# Editing a minibinder against a Patescibacteria nucleotidyltransferase family protein

The target was a nucleotidyltransferase family protein from the Patescibacteria group.

Target sequence: MNELNQTILFLVEKLKEVDYCFIGSASLFIRGAKLNPRDIDILVEEKDFEGLKTVLTKEIGQEPLIKENKIVYSYQGVEVEAMIAGVDPLRDPGCLQKKENVEFSGILAPCMCLPEEILAYQKLGRVDRVEQAENILKNKKT

Starting binder sequence: GLSEEELERLEMIETYFESAARIAEANGVDVELAFKGVEMILEEEPDAGEDSVARSIYMFIKANQ

Predicted complex (target, then binder):
Amino acid sequence: MNELNQTILFLVEKLKEVDYCFIGSASLFIRGAKLNPRDIDILVEEKDFEGLKTVLTKEIGQEPLIKENKIVYSYQGVEVEAMIAGVDPLRDPGCLQKKENVEFSGILAPCMCLPEEILAYQKLGRVDRVEQAENILKNKKT
Amino acid sequence: GLSEEELERLEMIETYFESAARIAEANGVDVELAFKGVEMILEEEPDAGEDSVARSIYMFIKANQ
Repeated sequence: MNELNQTILFLVEKLKEVDYCFIGSASLFIRGAKLNPRDIDILVEEKDFEGLKTVLTKEIGQEPLIKENKIVYSYQGVEVEAMIAGVDPLRDPGCLQKKENVEFSGILAPCMCLPEEILAYQKLGRVDRVEQAENILKNKKT
Repeated sequence: GLSEEELERLEMIETYFESAARIAEANGVDVELAFKGVEMILEEEPDAGEDSVARSIYMFIKANQ
């Protein structure tokens, strides 16, 4: 068991009342991609950000670090980064309606859908991540 | 020569500039603008991971476009 898995399970449990999702390498990792992310990125709509921050501050027991377009917590050596759709220019306001539940370690983790992840990685020039996301999407067609 | 740590650092920095070039190409912007984003990250967030760096460069470009 590694700290990434523990952190994801912690977030799913504590944020169950919050409208959020995993994005980026965390969303691909949850789907089984061979990645070792050092950060777990999550996304909320603007209207849900204060609620997210309140829960995370309480449950992690620390005030976040405020960075340019994200807040950062450290949980068991894993950085948890929270971003706002629209403030993060890679994520349009309203995009959380496109999230989907992904099975992870016996629970359902909310993740941004793969087409949206592909678009974001294309904007970042991350051809490797686009390829990984496309492979996952292809293999889920049954 | 350079220590293992110094070689890893130089390779990481080289990766940042490669990431900036890819982002500039993907977004049709002058690579010089993206390279300024790398310089900012190296000064402000010297230990940022590859995914965080790419996102930060993209945000810098959008803010200065």

All structures were computer models, and binding effects were predicted from them rather than measured.

## 1. R22D+E50D

Against the target, the R22D+E50D mutant was predicted to perform on par with the starting design. On binder helix 1, Asp22 still rested against target Gly125 and removed a positive charge from beside target Arg126. On helix 3, Asp50 formed salt bridges with target Arg126 and Arg129, where Glu50 had only grazed Arg126. Meanwhile, binder Asp51 neared the like-charged target Asp41, and binder Lys62 left target Pro89. Gains and losses may have cancelled, and the starting sequence remained the working design.

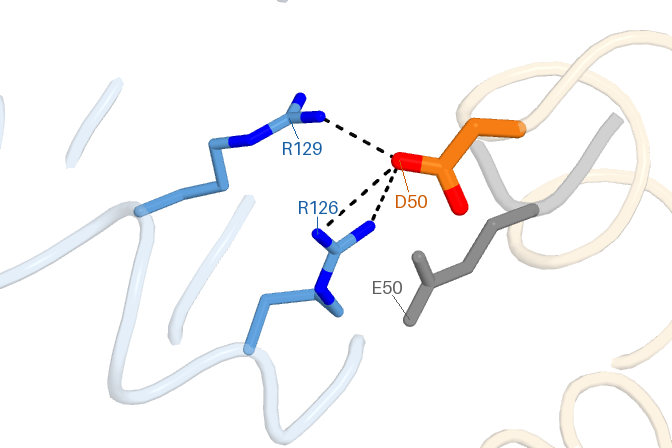
E50D beside target Arg126 and Arg129, with the old side chain in gray, the new one in orange and target residues in blue. These views use one predicted model apiece and draw its polar contacts as dashes; the description keeps to bonds found in a majority of the models.

## 2. I61V

Predicted affinity improved with I61V. Neither isoleucine nor the smaller valine at this helix 3 position made lasting contact with the target. Elsewhere, binder Glu50 and Arg55 gained salt bridges to target Arg126 and Asp41, respectively, although binder Lys62 lost its contact with target Pro89. The benefit was probably indirect, perhaps through a change in how the helix settled. This mutant became the working design.

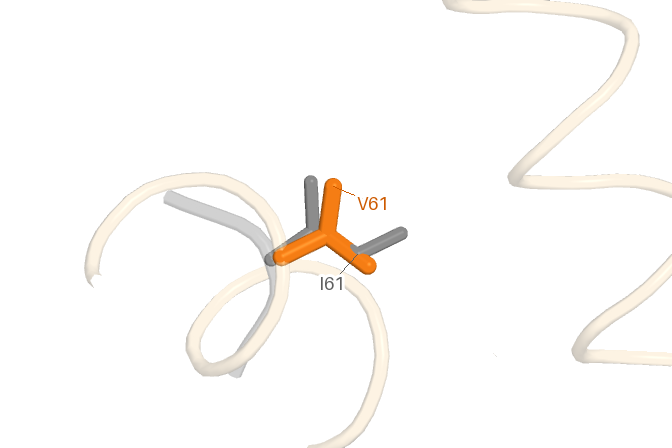
I61V, with no target residue near enough to be shown.

## 3. E50L+A54N

Here E50L+A54N lowered predicted binding. On binder helix 3, the uncharged Leu50 could not keep the salt bridge from Glu50 to target Arg126. Asn54 touched target Leu124 as alanine had, but set a polar amide against a hydrophobic side chain. Either edit could have contributed, and neither was kept.

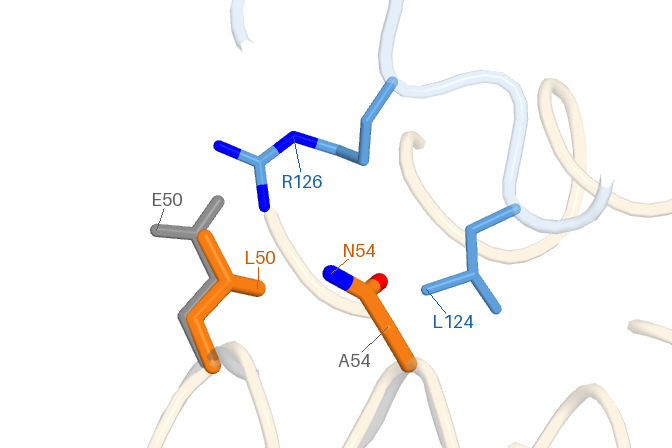
E50L+A54N with target Leu124 and Arg126.

## 4. F17Y

The F17Y mutant was predicted to bind about as well as the working design. The edit added a hydroxyl to an aromatic ring on binder helix 1, and neither ring engaged the target consistently, which fitted the neutral result. Phe17 was retained.

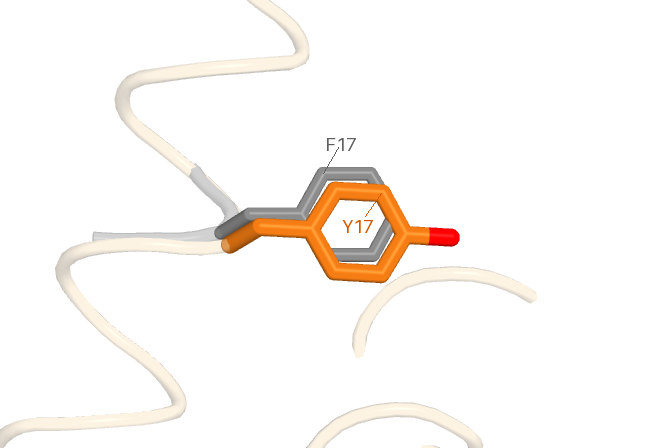
F17Y, with no target residue within drawing distance.

## 5. E50Q

Computed affinity was compromised by E50Q. Glutamine preserved roughly the size of Glu50 on binder helix 3 but removed its charge. The salt bridge to target Arg126 disappeared, as did a hydrogen bond from neighbouring binder Asp51 to target Ser25. This suggested that the negative charge mattered and that polarity alone could not replace it. The edit was dropped.

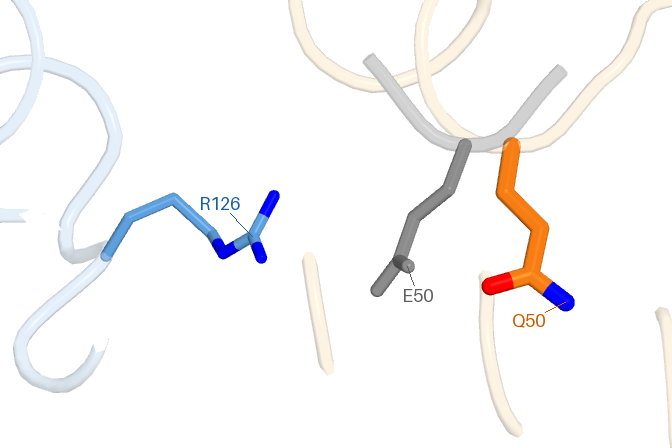
E50Q beside target Arg126.

## 6. E50Y+R55F

Here E50Y+R55F sharply lowered predicted binding. On binder helix 3, Glu50 had paired with target Arg126, while Arg55 had bridged to target Asp41 and Asp88 and lain against target Met83. The mutant could not be placed reliably on the target, so its contacts were unknown. Trading two complementary charges for neutral rings was a plausible cause, though the share of each edit was unresolved. The working design stood.

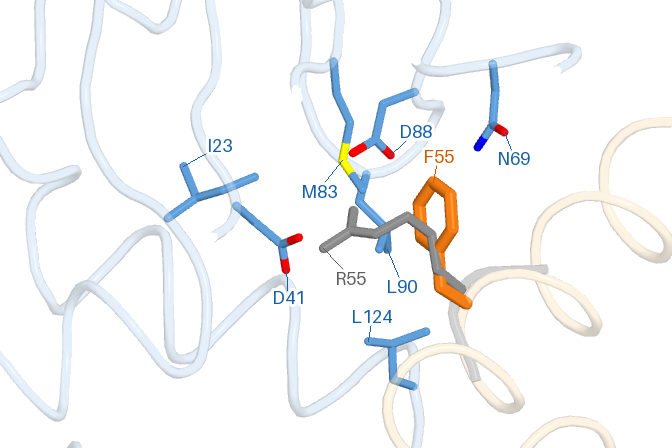
R55F among target residues including Asp41, Met83 and Asp88.

## 7. A26T

Against the target, the A26T mutant was predicted to perform worse than the working design. Ala26 on binder helix 1 had only brushed target Gln122, Lys123 and Gly125. Threonine packed against Lys123, but binder Arg55 lost its salt bridge to target Asp41. Threonine branches close to the backbone and suits helices less well than alanine, which may have outweighed the closer contact. Ala26 stayed.

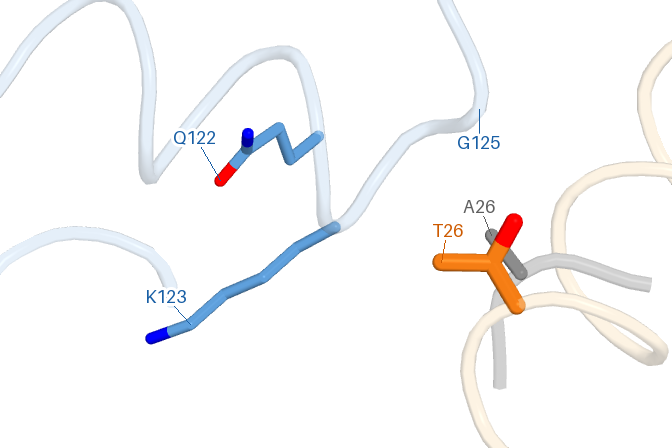
A26T near target Gln122, Lys123 and Gly125.

## 8. A26F

Predicted affinity was essentially unaltered by A26F. The new ring on helix 1 lay against target Gln122 and Lys123, and the binder shifted. Binder Arg22 gained a hydrogen bond to the backbone of target Gly125, and binder Ala54 reached target Arg126. In exchange, binder Glu50 lost its salt bridge to Arg126, and binder Asp51 its hydrogen bond to target Ser25. The shift apparently traded contacts evenly, so bulk alone seemed unlikely to explain the threonine result. The edit was not carried forward.

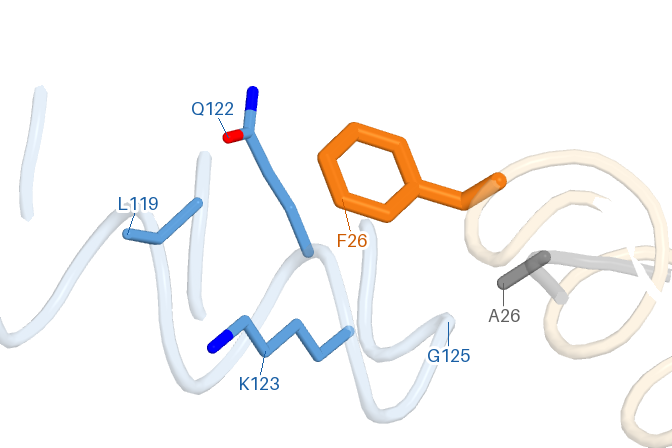
A26F with target Leu119, Gln122, Lys123 and Gly125.

## 9. R22N

Here R22N kept modelled binding steady. Arg22 on binder helix 1 had touched target Gly125 and Arg126, despite sharing the latter's positive charge. Asparagine kept only the Gly125 contact, so relief from repulsion may have offset the lost packing. Together with the earlier mutant containing Asp22, this suggested a tolerant position. The working design kept Arg22.

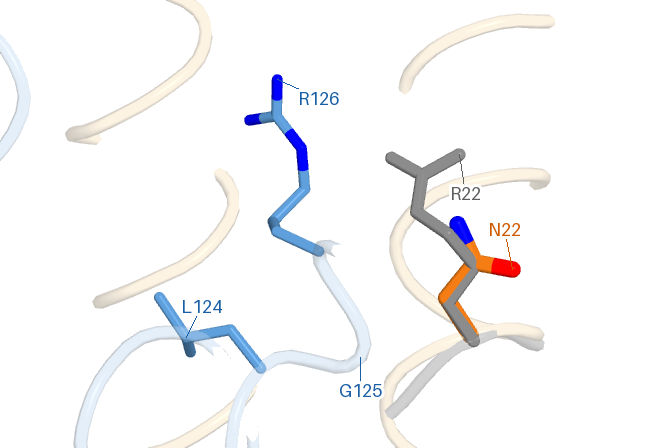
R22N beside target Leu124, Gly125 and Arg126.

## 10. A54I+Y58V

The A54I+Y58V mutant was predicted to perform far worse than the working design. On binder helix 3, Ala54 had touched target Leu124, and Tyr58 had covered target Pro89, Leu90, Lys123 and Leu124. No dependable bound arrangement emerged for the mutant. Valine was probably too short to span that largely nonpolar patch, and isoleucine may have fitted awkwardly, but their effects could not be separated. Both edits were discarded.

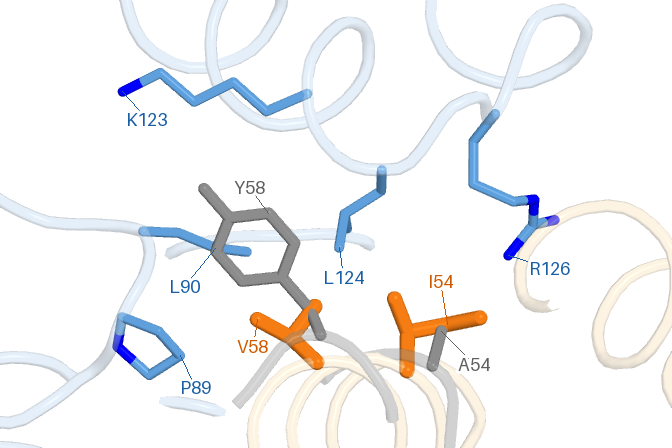
A54I+Y58V with target Pro89, Leu90, Lys123, Leu124 and Arg126.

## 11. S52L

Expected affinity declined with S52L. Ser52 on binder helix 3 had formed a hydrogen bond with target Lys70, whereas leucine lacked a hydroxyl and found no lasting partner. Among other rearrangements, binder Arg55 lost its salt bridge to target Asp41. A small polar residue appeared to suit this charged neighbourhood better, and Ser52 was kept.

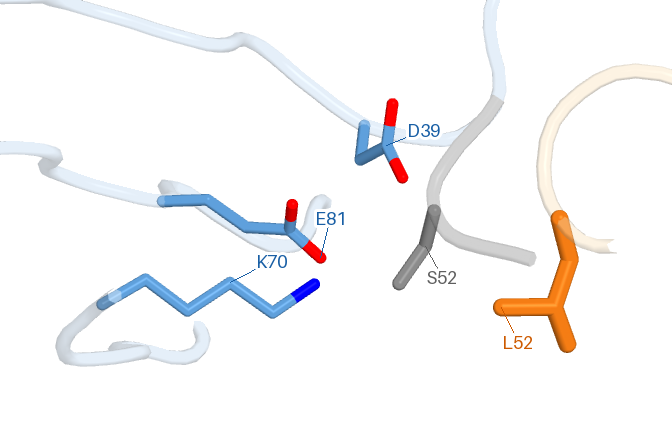
S52L near target Asp39, Lys70 and Glu81.

## 12. I23F

Here I23F lowered predicted binding. Phenylalanine on binder helix 1 still met target Leu124, as isoleucine had. However, binder Arg22 came away from target Gly125, and binder Asn27 lost its hydrogen bond to the backbone of target Lys123. The larger, rigid ring may have held its neighbours off the target. Ile23 remained in the working design.

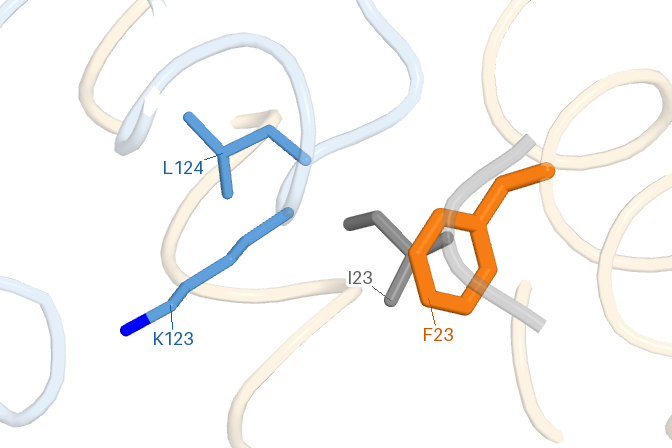
I23F beside target Lys123 and Leu124.

## 13. M59R

Against the target, the M59R mutant was predicted to outperform the working design. Met59 on binder helix 3 had rested on target Asn69 and Pro89. Arginine preserved both contacts and also reached target Glu68, forming a salt bridge. Its long side chain apparently did the work of methionine while its charged tip engaged an additional partner. The edit joined I61V in the working design.

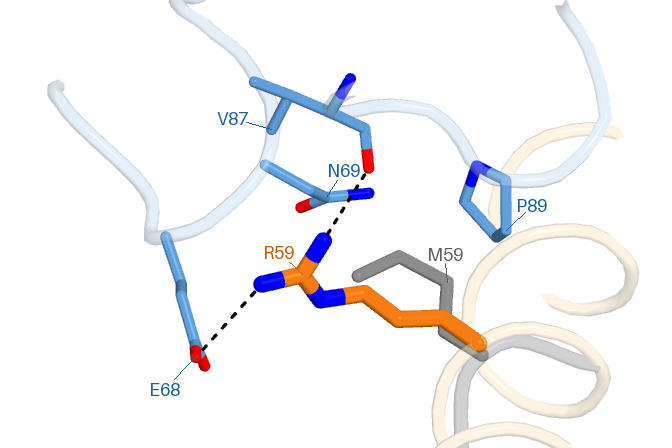
M59R with target Glu68, Asn69, Val87 and Pro89.

## 14. T15E+A54L

Predicted affinity rose with T15E+A54L. On binder helix 1, Thr15 had lacked a steady partner, whereas Glu15 formed a salt bridge with target Arg126, albeit near the like-charged target Asp128. On helix 3, Leu54 kept alanine's contact with target Leu124 and extended to Arg126.

Binder Ser19 and Arg22 also gained hydrogen bonds to the backbone of target Gly125, while binder Asn27 and Glu45 lost their links to target Lys123 and Lys70, respectively. An arginine offers both a charged tip and a nonpolar stem, so either edit could have helped by engaging Arg126. Both were carried forward.

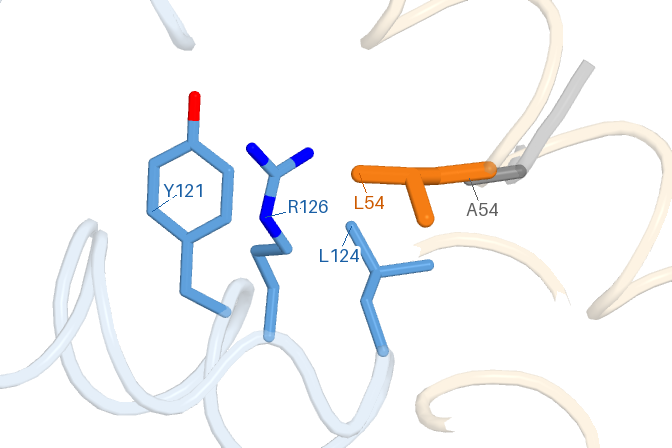
A54L with target Tyr121, Leu124 and Arg126.

## 15. L54A

Here L54A, which restored alanine on binder helix 3 while leaving Glu15 in place, lowered computed binding. Alanine touched target Leu124 but no longer reached target Arg126, and binder Ser19 lost its hydrogen bond to target Gly125. Regained contacts, including a salt bridge from binder Asp51 to target Arg129, evidently did not compensate. The reversal isolated a contribution from Leu54, probably its wider packing, without establishing what Glu15 added. Leu54 was retained.

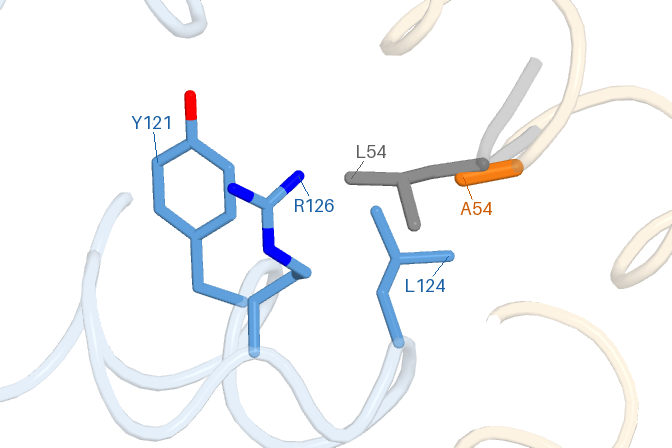
L54A with target Tyr121, Leu124 and Arg126.

## 16. D51L

The D51L mutant was predicted to bind far more weakly than the working design. Asp51 on binder helix 3 had nestled against target Gly24 and Ser25, making hydrogen bonds to the backbone and side chain of Ser25 and to target Tyr121. The mutant's position on the target was uncertain, but a leucine side chain could make none of those bonds. This polar network seemed to outweigh any repulsion from nearby target Asp41, and Asp51 stayed.

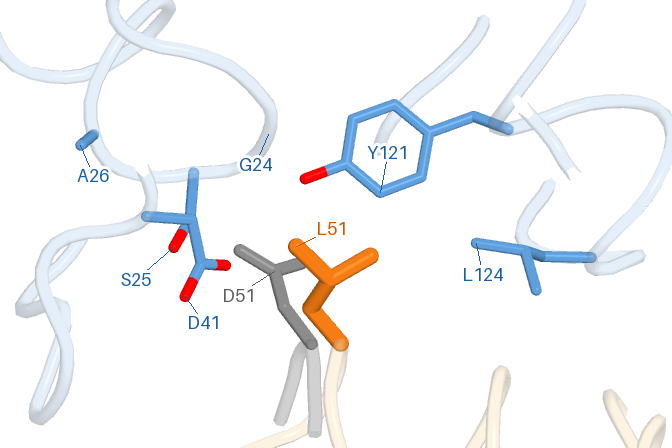
D51L laid onto the earlier design's pose, with target residues including Gly24, Ser25, Asp41 and Tyr121.

## 17. P46E

Modelled affinity was severely compromised by P46E. Pro46, in the binder loop before helix 3, had only skimmed target Arg38, and glutamate scarcely reached target Lys67. Contacts elsewhere were both gained and lost, and did not explain so large a decline. Proline restricts the backbone and may have held the loop in a useful shape. The edit was dropped.

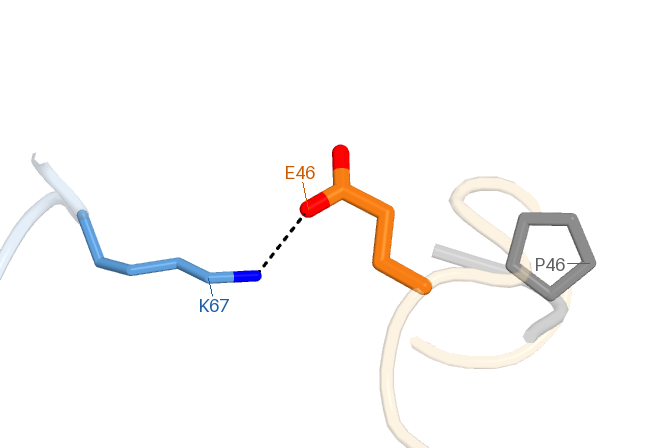
P46E near target Lys67, with the old binder laid onto the new pose.

## 18. Y58S

Here Y58S reduced predicted binding. Tyr58 on binder helix 3 had spread across target Pro89, Leu90, Lys123 and Leu124, whereas serine made only glancing contact with Leu124. Binder Arg55 also switched a salt bridge from target Glu81 to Asp88. Because serine kept a hydroxyl but lacked the ring, lost packing was the likely cause. The working design kept Tyr58.

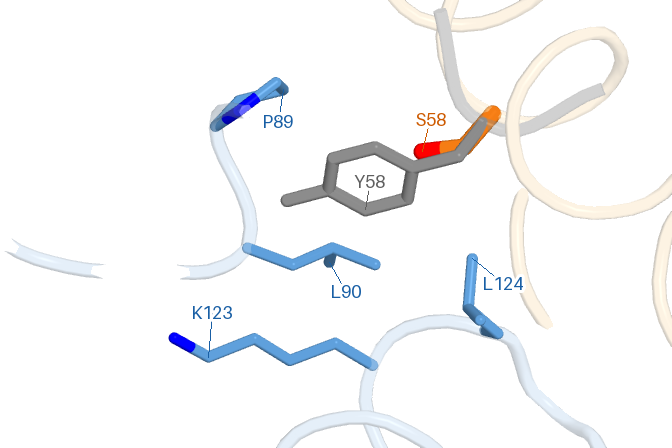
Y58S with target Pro89, Leu90, Lys123 and Leu124.

## 19. D47K

Against the target, the D47K mutant was predicted to perform far worse than the working design. Asp47, in the binder loop, had made a backbone hydrogen bond with target Arg38, while lysine held no stable contact. Binder Ser19 also lost its bond to target Gly125. Reversing the charge may have repelled Arg38 or reshaped the loop, though the contacts alone left the size of the effect unexplained. Asp47 was retained.

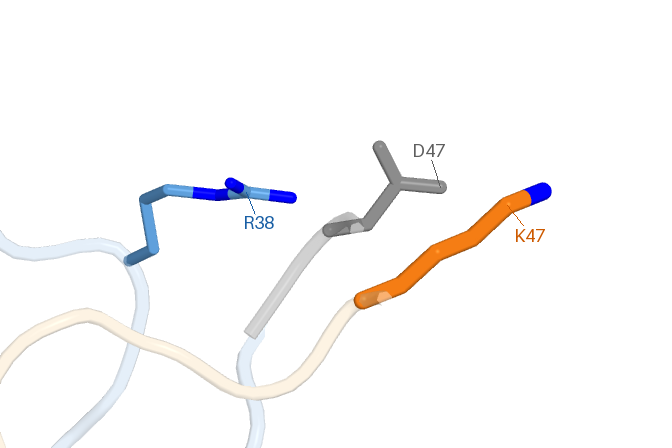
D47K beside target Arg38.

## The resulting design and the target's preferences

The best design overall carried T15E+A54L+M59R+I61V. It was predicted to bind far better than the starting design, and its interface was modelled with confidence.

Final binder sequence: GLSEEELERLEMIEEYFESAARIAEANGVDVELAFKGVEMILEEEPDAGEDSVLRSIYRFVKANQ

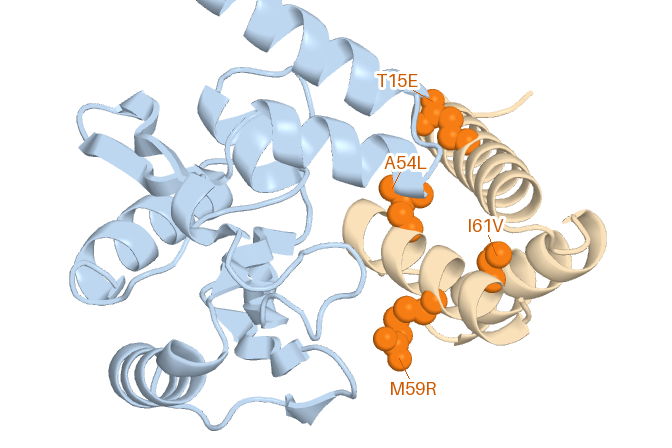
The whole final complex, with the target in pale blue, the binder in pale orange and side chains that differ from the start as orange spheres.

The predictions favored an interface carried mainly by binder helix 3, with polar groups matched to their local partners. These were an acid at position 50 for target Arg126 and Arg129, aspartate at 51 for target Ser25 and Tyr121, and a small hydrogen-bonding residue at 52 for target Lys70. Arginine at 59 suited target Glu68. Arginine at 55 paired with target Asp41 and Glu81, although it was never edited alone.

Around target Leu124, the predictions favored nonpolar side chains of particular shapes: isoleucine at binder position 23, leucine at 54, and a broad tyrosine ring at 58 that also covered target Pro89 and Leu90. Binder Val61 was preferred to isoleucine despite having no steady target contact. Binder Glu15 offered another acid to target Arg126, with its separate benefit untested, while binder positions 17 and 22 tolerated the edits tried.

The predictions weighed against removing the binder's acids at 50 and 51, placing leucine at 52, shrinking Tyr58, or introducing phenylalanine at 23 or threonine at 26. They also strongly favored keeping Pro46 and Asp47 in the binder loop, even though these residues made little direct contact with the target.